Researcher: The target is a translational machinery protein from Myxococcia, possibly one domain of it: MALHTVIWIDHSQARIFDFDDESVHEVDVEAPHRHVRSRAAVSGRKEDSSGFFHDVAEKLNADHELLITGPSDAKLGLIKHIHAHHAALVPNIVGVETVDHPSDGQIVAYAKKYFRAADRLR

The starting minibinder is: MSKEKYLSEEEQKVLEKIIKITDEELKRLIKDLSKKTKRYLKMQLRNIKRSLERGSDDFIINAYILYIVLLSPLNPEGLKLFKKILKEN

Structure prediction before any mutation:
Amino acid sequence: MALHTVIWIDHSQARIFDFDDESVHEVDVEAPHRHVRSRAAVSGRKEDSSGFFHDVAEKLNADHELLITGPSDAKLGLIKHIHAHHAALVPNIVGVETVDHPSDGQIVAYAKKYFRAADRLR
Amino acid sequence: MSKEKYLSEEEQKVLEKIIKITDEELKRLIKDLSKKTKRYLKMQLRNIKRSLERGSDDFIINAYILYIVLLSPLNPEGLKLFKKILKEN
Repeated sequence: MALHTVIWIDHSQARIFDFDDESVHEVDVEAPHRHVRSRAAVSGRKEDSSGFFHDVAEKLNADHELLITGPSDAKLGLIKHIHAHHAALVPNIVGVETVDHPSDGQIVAYAKKYFRAADRLR
Repeated sequence: MSKEKYLSEEEQKVLEKIIKITDEELKRLIKDLSKKTKRYLKMQLRNIKRSLERGSDDFIINAYILYIVLLSPLNPEGLKLFKKILKEN
């Protein structure tokens, strides 16, 4: 009945799953390609990545609780972007989890377990 | 160390108190909050504690999430709670 969202995000892509007990709807967003110069020096990429995070945030529903997963600090980049530019989404962010390269089924199964446990805290 | 860059000094102090909070202290602090806010706080405490147990950098990100949600203009109960925790020793 309640609709939830789980996203898996890294520096290359985002896989967004809207789901309830009976159905799953997936939307994917790819990060834009970049010129490769020096990878070792980099922290100034937030301006380069803002278009990607904007596209991701535009796919999210402000009425859904949102679990953000992924292997790297792209999770934090997305959260900072939402905080700065998509205030309506902020109240729905329920947490982050580090998840390394799961299948789509594994992401959704993990999220169902997560939200079932969260429902017990009522 | 660079993780402290994401939290203000006041936020770090509140986080330190929340990590050490007993069940009795938590019940007292959240007693008058709505069911929605109580559920959210319990979830965030669980997330932070799990992250710490695993040694995962996710604990600082979960702490950041807690603060942006509590301090959101859309959540006036959160701001009052943050200030209450900061004042108690």

Modeller: Every structure and outcome here is computed rather than measured.

Researcher: Rate Y to V at position 6, I to H at 65 and L to A at 74, together, as positive, negative or null for affinity.

Modeller: Negative, by prediction. Binder Y6 rests on target L76 and K80, binder I65 on target I79, I93 and G95, and binder L74 on target P91. The variant has no reliable placement. Lost hydrophobic contact is a plausible cause, but no single change can be blamed.

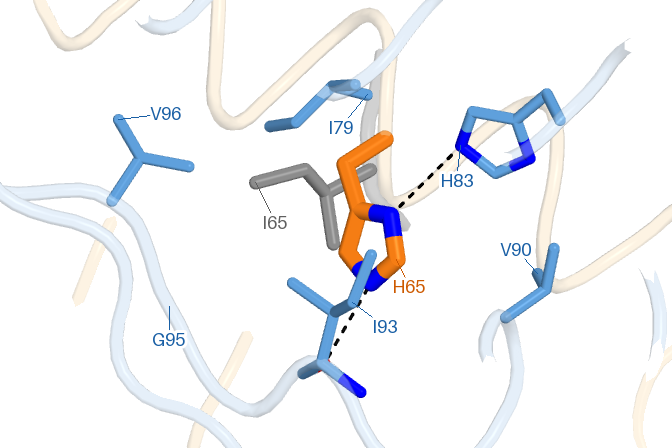
I to H at 65 near target I79, I93 and G95, with the old side chain gray, the new one orange and target residues blue. Here and below, any dashes link polar atoms that lie close in one sampled model; a bond that most other predictions lack is treated as absent in the text.

Researcher: Is binding enhanced by N to M at position 62?

Modeller: No, predicted binding is greatly diminished. Binder N62 hydrogen-bonds to the backbone of target V96, in a strand. Methionine lacks the amide for that bond, which may be why no convincing complex emerges.

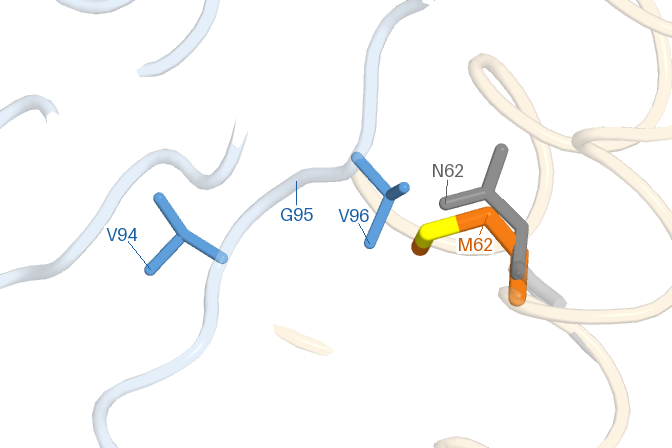
N to M at 62 beside target V94, G95 and V96.

Researcher: Gain, loss or no change from S to I at position 56?

Modeller: A large predicted loss. Binder S56, in a loop, only grazes target T98, and the variant's placement is uncertain. The contacts don't explain this; perhaps the loop needs a small residue.

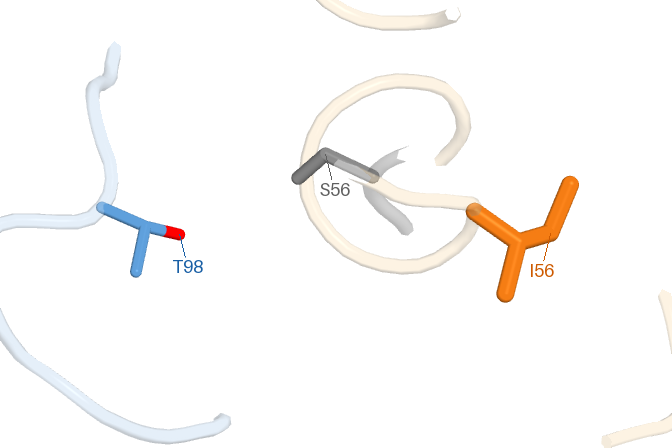
S to I at 56 near target T98.

Researcher: Is K to V at position 42 worth pursuing?

Modeller: Not for binding, which is predicted to be about unchanged. Binder K42 brushes target L121, and valine sits more fully against it without evident benefit. The starting design remains the reference.

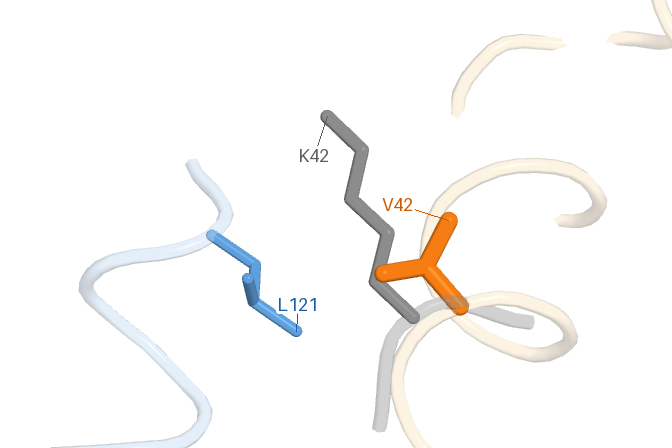
K to V at 42 beside target L121.

Researcher: Before I order N to D at position 47, S to T at 56 and D to T at 58, does the combination hurt binding?

Modeller: Yes, predicted binding suffers badly. Binder N47 hydrogen-bonds to the target's Y114 and V94 backbone. Binder D58 forms a salt bridge with target K75 and hydrogen bonds with target T98. The variant cannot be placed reliably, possibly because it gives up a hydrogen-bond donor at 47 and a charge at 58.

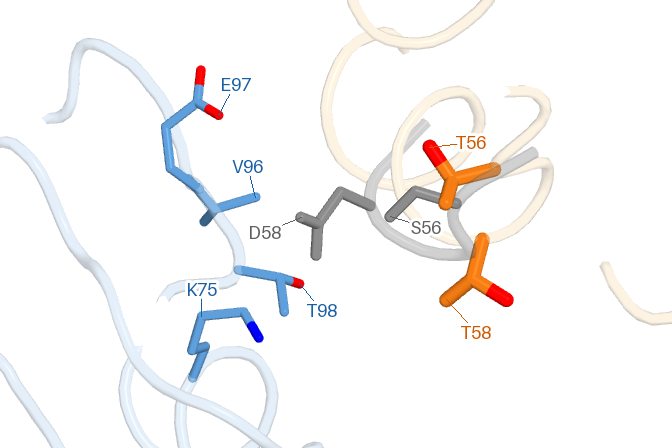
D to T at 58 and S to T at 56, overlaid on the reference pose near target K75 and T98.

Researcher: Do S to D at position 56, I to E at 65 and L to I at 74 make the binder stick better?

Modeller: No, modelled binding is far worse, with no dependable arrangement. Glutamate would put a charge against the target's hydrophobic I79 and I93, a likely penalty, though the other changes may contribute.

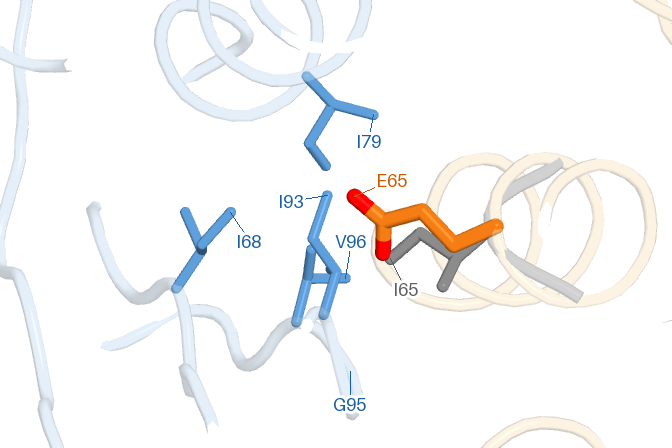
I to E at 65, overlaid on the reference pose near target I79, I93 and G95.

Researcher: How would you rate Y to F at position 40, N to V at 47 and R to M at 50?

Modeller: Negative for predicted affinity. Binder Y40 and N47 hydrogen-bond to the target backbone at I93 and V94, while binder R50 pairs with target E97. The nonpolar replacements cannot do these jobs, which may explain the variant's uncertain placement.

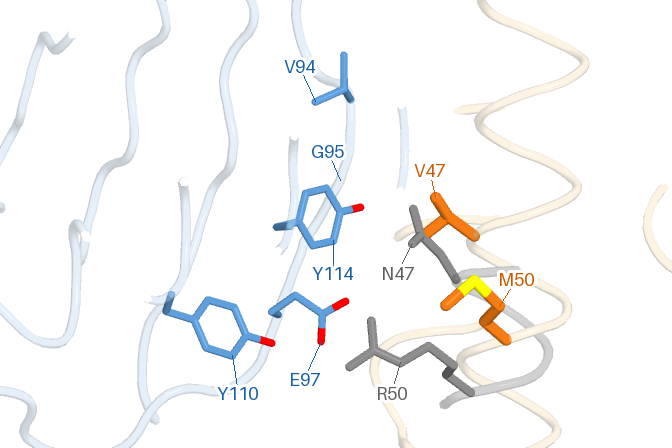
N to V at 47 and R to M at 50 near target V94, E97 and Y114.

Researcher: Does R to M at position 54 enhance binding?

Modeller: No, it is essentially unaltered in the prediction. Binder R54 forms a salt bridge with target E97, while methionine makes no lasting contact. That bridge seems dispensable, and the reference stays.

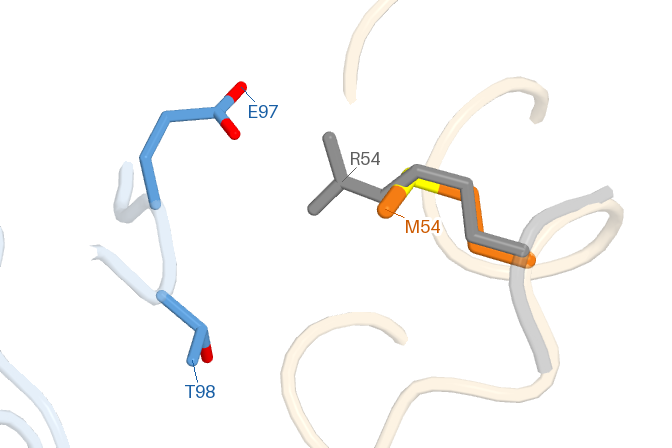
R to M at 54 near target E97 and T98.

Researcher: Gain, loss or no change from I to M at position 61?

Modeller: A predicted loss. Binder I61 lies against target L76 and V96. Methionine keeps both and reaches target K75, but binder D58 loses its salt bridge to that lysine and its contact with target V96. The longer side chain may crowd its neighbour.

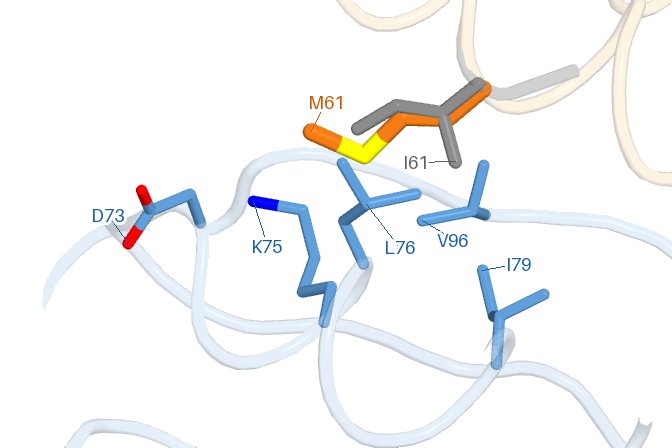
I to M at 61 among target K75, L76 and V96.

Researcher: Is F to A at position 59 worth pursuing?

Modeller: Yes, it is predicted to bind better and becomes the reference. Neither side chain steadily touches the target, so the effect is presumably indirect. Binder Y6 gains contacts with target D73 and G77 and a backbone hydrogen bond to target K80, although some contacts elsewhere disappear.

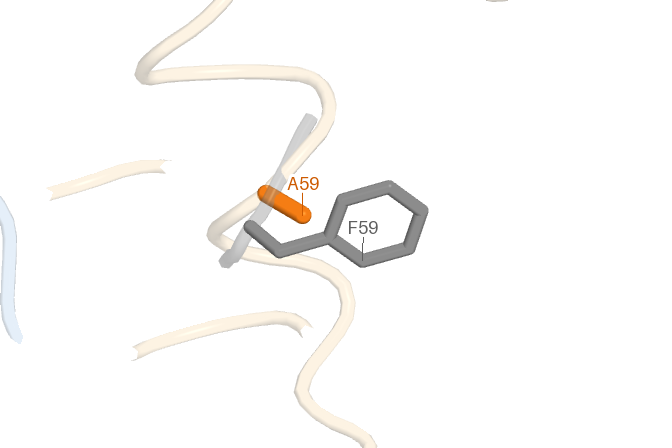
F to A at 59, with no target residue close enough to draw.

Researcher: Before I order I to V at position 68, does it hurt binding?

Modeller: Yes, predicted binding suffers severely. Binder I68 nestles against target H83 and V90. Valine is just one carbon smaller, yet no trustworthy complex results, suggesting that isoleucine's reach matters.

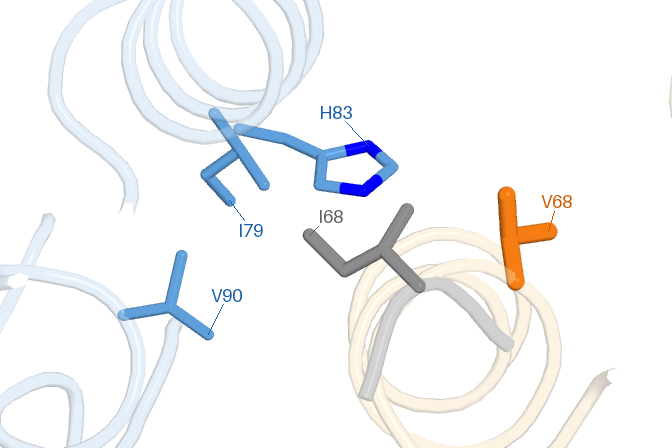
I to V at 68 near target I79, H83 and V90.

Researcher: Does L to F at position 7 make the binder stick better?

Modeller: Yes, computed binding improves, making this the reference. Binder L7 touches target L76; phenylalanine covers target K80 too, plausibly through its broader ring. Binder Y6 also gains a hydrogen bond to target D73, while binder E11 loses its salt bridge to target K80.

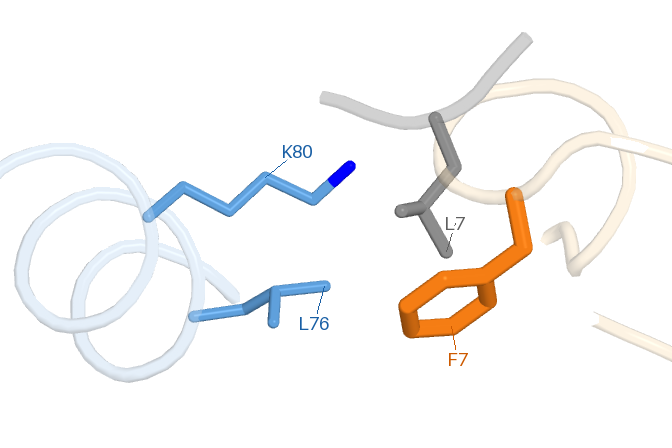
L to F at 7 beside target L76 and K80.

Researcher: Rate K to H at position 42, R to K at 46 and I to V at 61 for affinity.

Modeller: Negative, the prediction says. Binder H42 loses a light touch on target L121, binder K46 settles against that leucine, and binder V61 still meets target L76 and V96. Elsewhere, binder R39 loses its salt bridges to target E65 and D119. That may be the cost, but the responsible change is unclear.

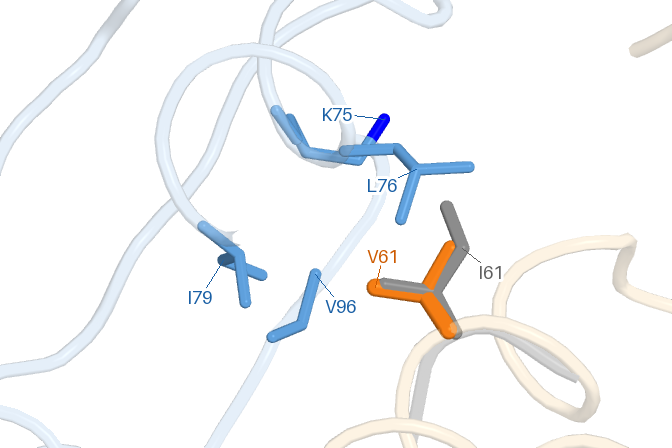
I to V at 61 near target L76 and V96.

Researcher: Is binding enhanced by F to Y at position 7, Q to N at 44 and I to V at 65?

Modeller: Yes, predicted binding is enhanced, and all three enter the reference. Binder Y7 keeps only target L76, binder N44 skims target V94 where glutamine bonded to its backbone, and binder V65 keeps only target I93. Meanwhile, binder Y40, M43 and N47 gain packing against target V94, A118 and Y114, respectively. Their helix may seat better, though no change can be credited alone.

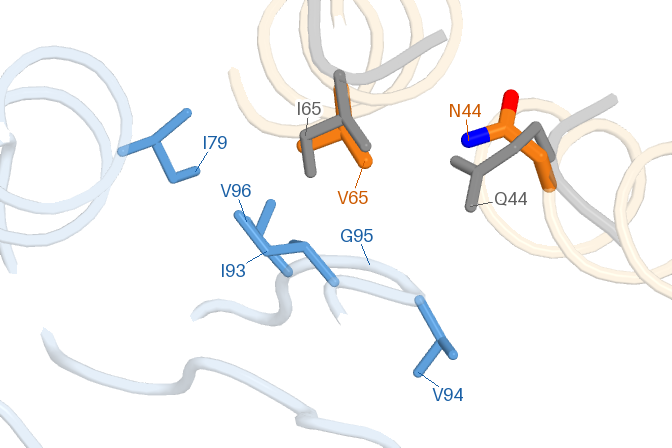
I to V at 65 and Q to N at 44 near target I79, I93 and V94.

Researcher: Gain, loss or no change from S to N at position 51, I to V at 68 and P to K at 73?

Modeller: A large computed loss. Binder position 51 still makes no steady contact, binder V68 retains target H83 and V90, and binder K73 adds a bond to the target's P91 backbone. However, the binder shifts, losing its R39 salt bridges and the bond from its Y40 to target I93. Valine at 68 is a suspect, since it also hurts alone.

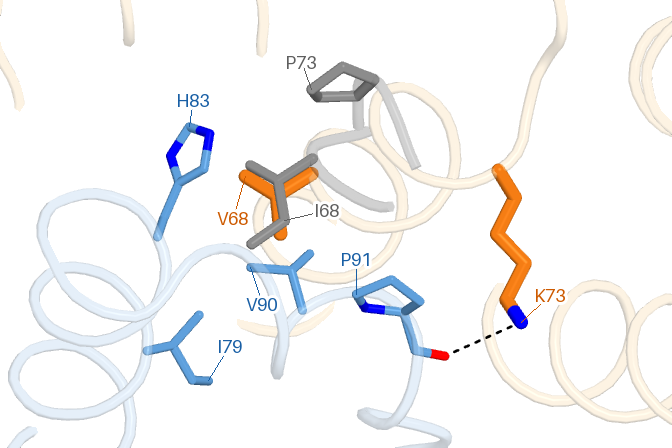
I to V at 68 and P to K at 73 near target H83, V90 and P91.

Researcher: Is N to H at position 47 worth pursuing?

Modeller: No, it is expected to bind worse. Histidine preserves the hydrogen bond and packing with target Y114 but drops the bond to the target's V94 backbone. Asparagine's compact amide seems better shaped to serve both.

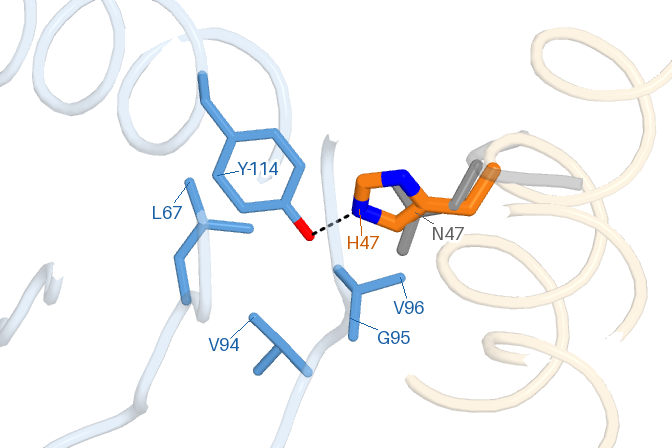
N to H at 47 near target V94 and Y114.

Researcher: Before I order N to M at position 62 on the current reference, does it hurt binding?

Modeller: Yes, predicted binding again suffers greatly. Methionine leans on target V96 in place of bonding to its backbone, and binder V69 and L74 lose contact with target P91. Packing apparently cannot replace that bond.

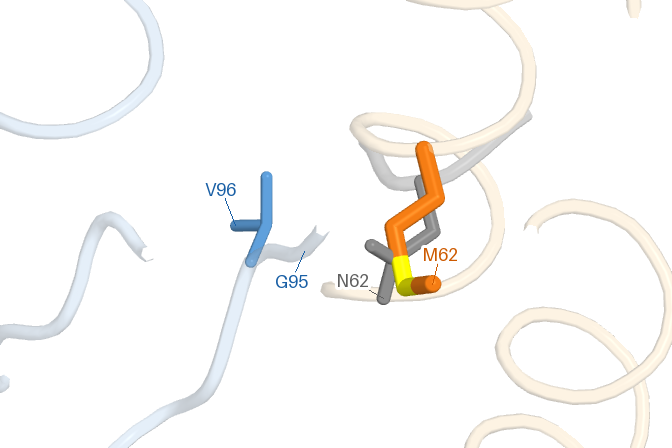
N to M at 62 beside target G95 and V96.

Researcher: Which design is best overall?

Modeller: The one carrying L to Y at 7, Q to N at 44, F to A at 59 and I to V at 65, predicted to bind far better than the start: MSKEKYYSEEEQKVLEKIIKITDEELKRLIKDLSKKTKRYLKMNLRNIKRSLERGSDDAIINAYVLYIVLLSPLNPEGLKLFKKILKEN

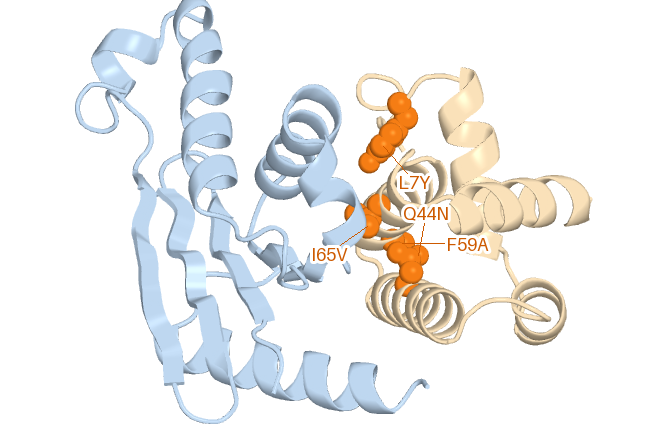
The final complex, with the target pale blue, the binder pale orange and side chains that differ from the start as orange spheres.

Researcher: What does this target want from a binder?

Modeller: The predictions favor asparagines at binder positions 47 and 62, bonding to the target backbone at V94 and V96, and isoleucines at binder 61 and 68, fitted against target L76 and V96, and H83 and V90, respectively. They also favor an aromatic residue at binder 7, alanine over phenylalanine at 59, and keeping serine at 56.

With less direct evidence, they favor a small hydrophobic residue at binder 65, binder Y40 bonding to the target's I93 backbone, and salt bridges from binder D58 to target K75 and binder R39 to target E65 and D119. Binder positions 42 and 54 show some tolerance.

In the binder, the predictions argue against trading hydrogen bonds to the target backbone for packing, shortening 68, lengthening 61 and, more tentatively, putting polar or charged groups at 65.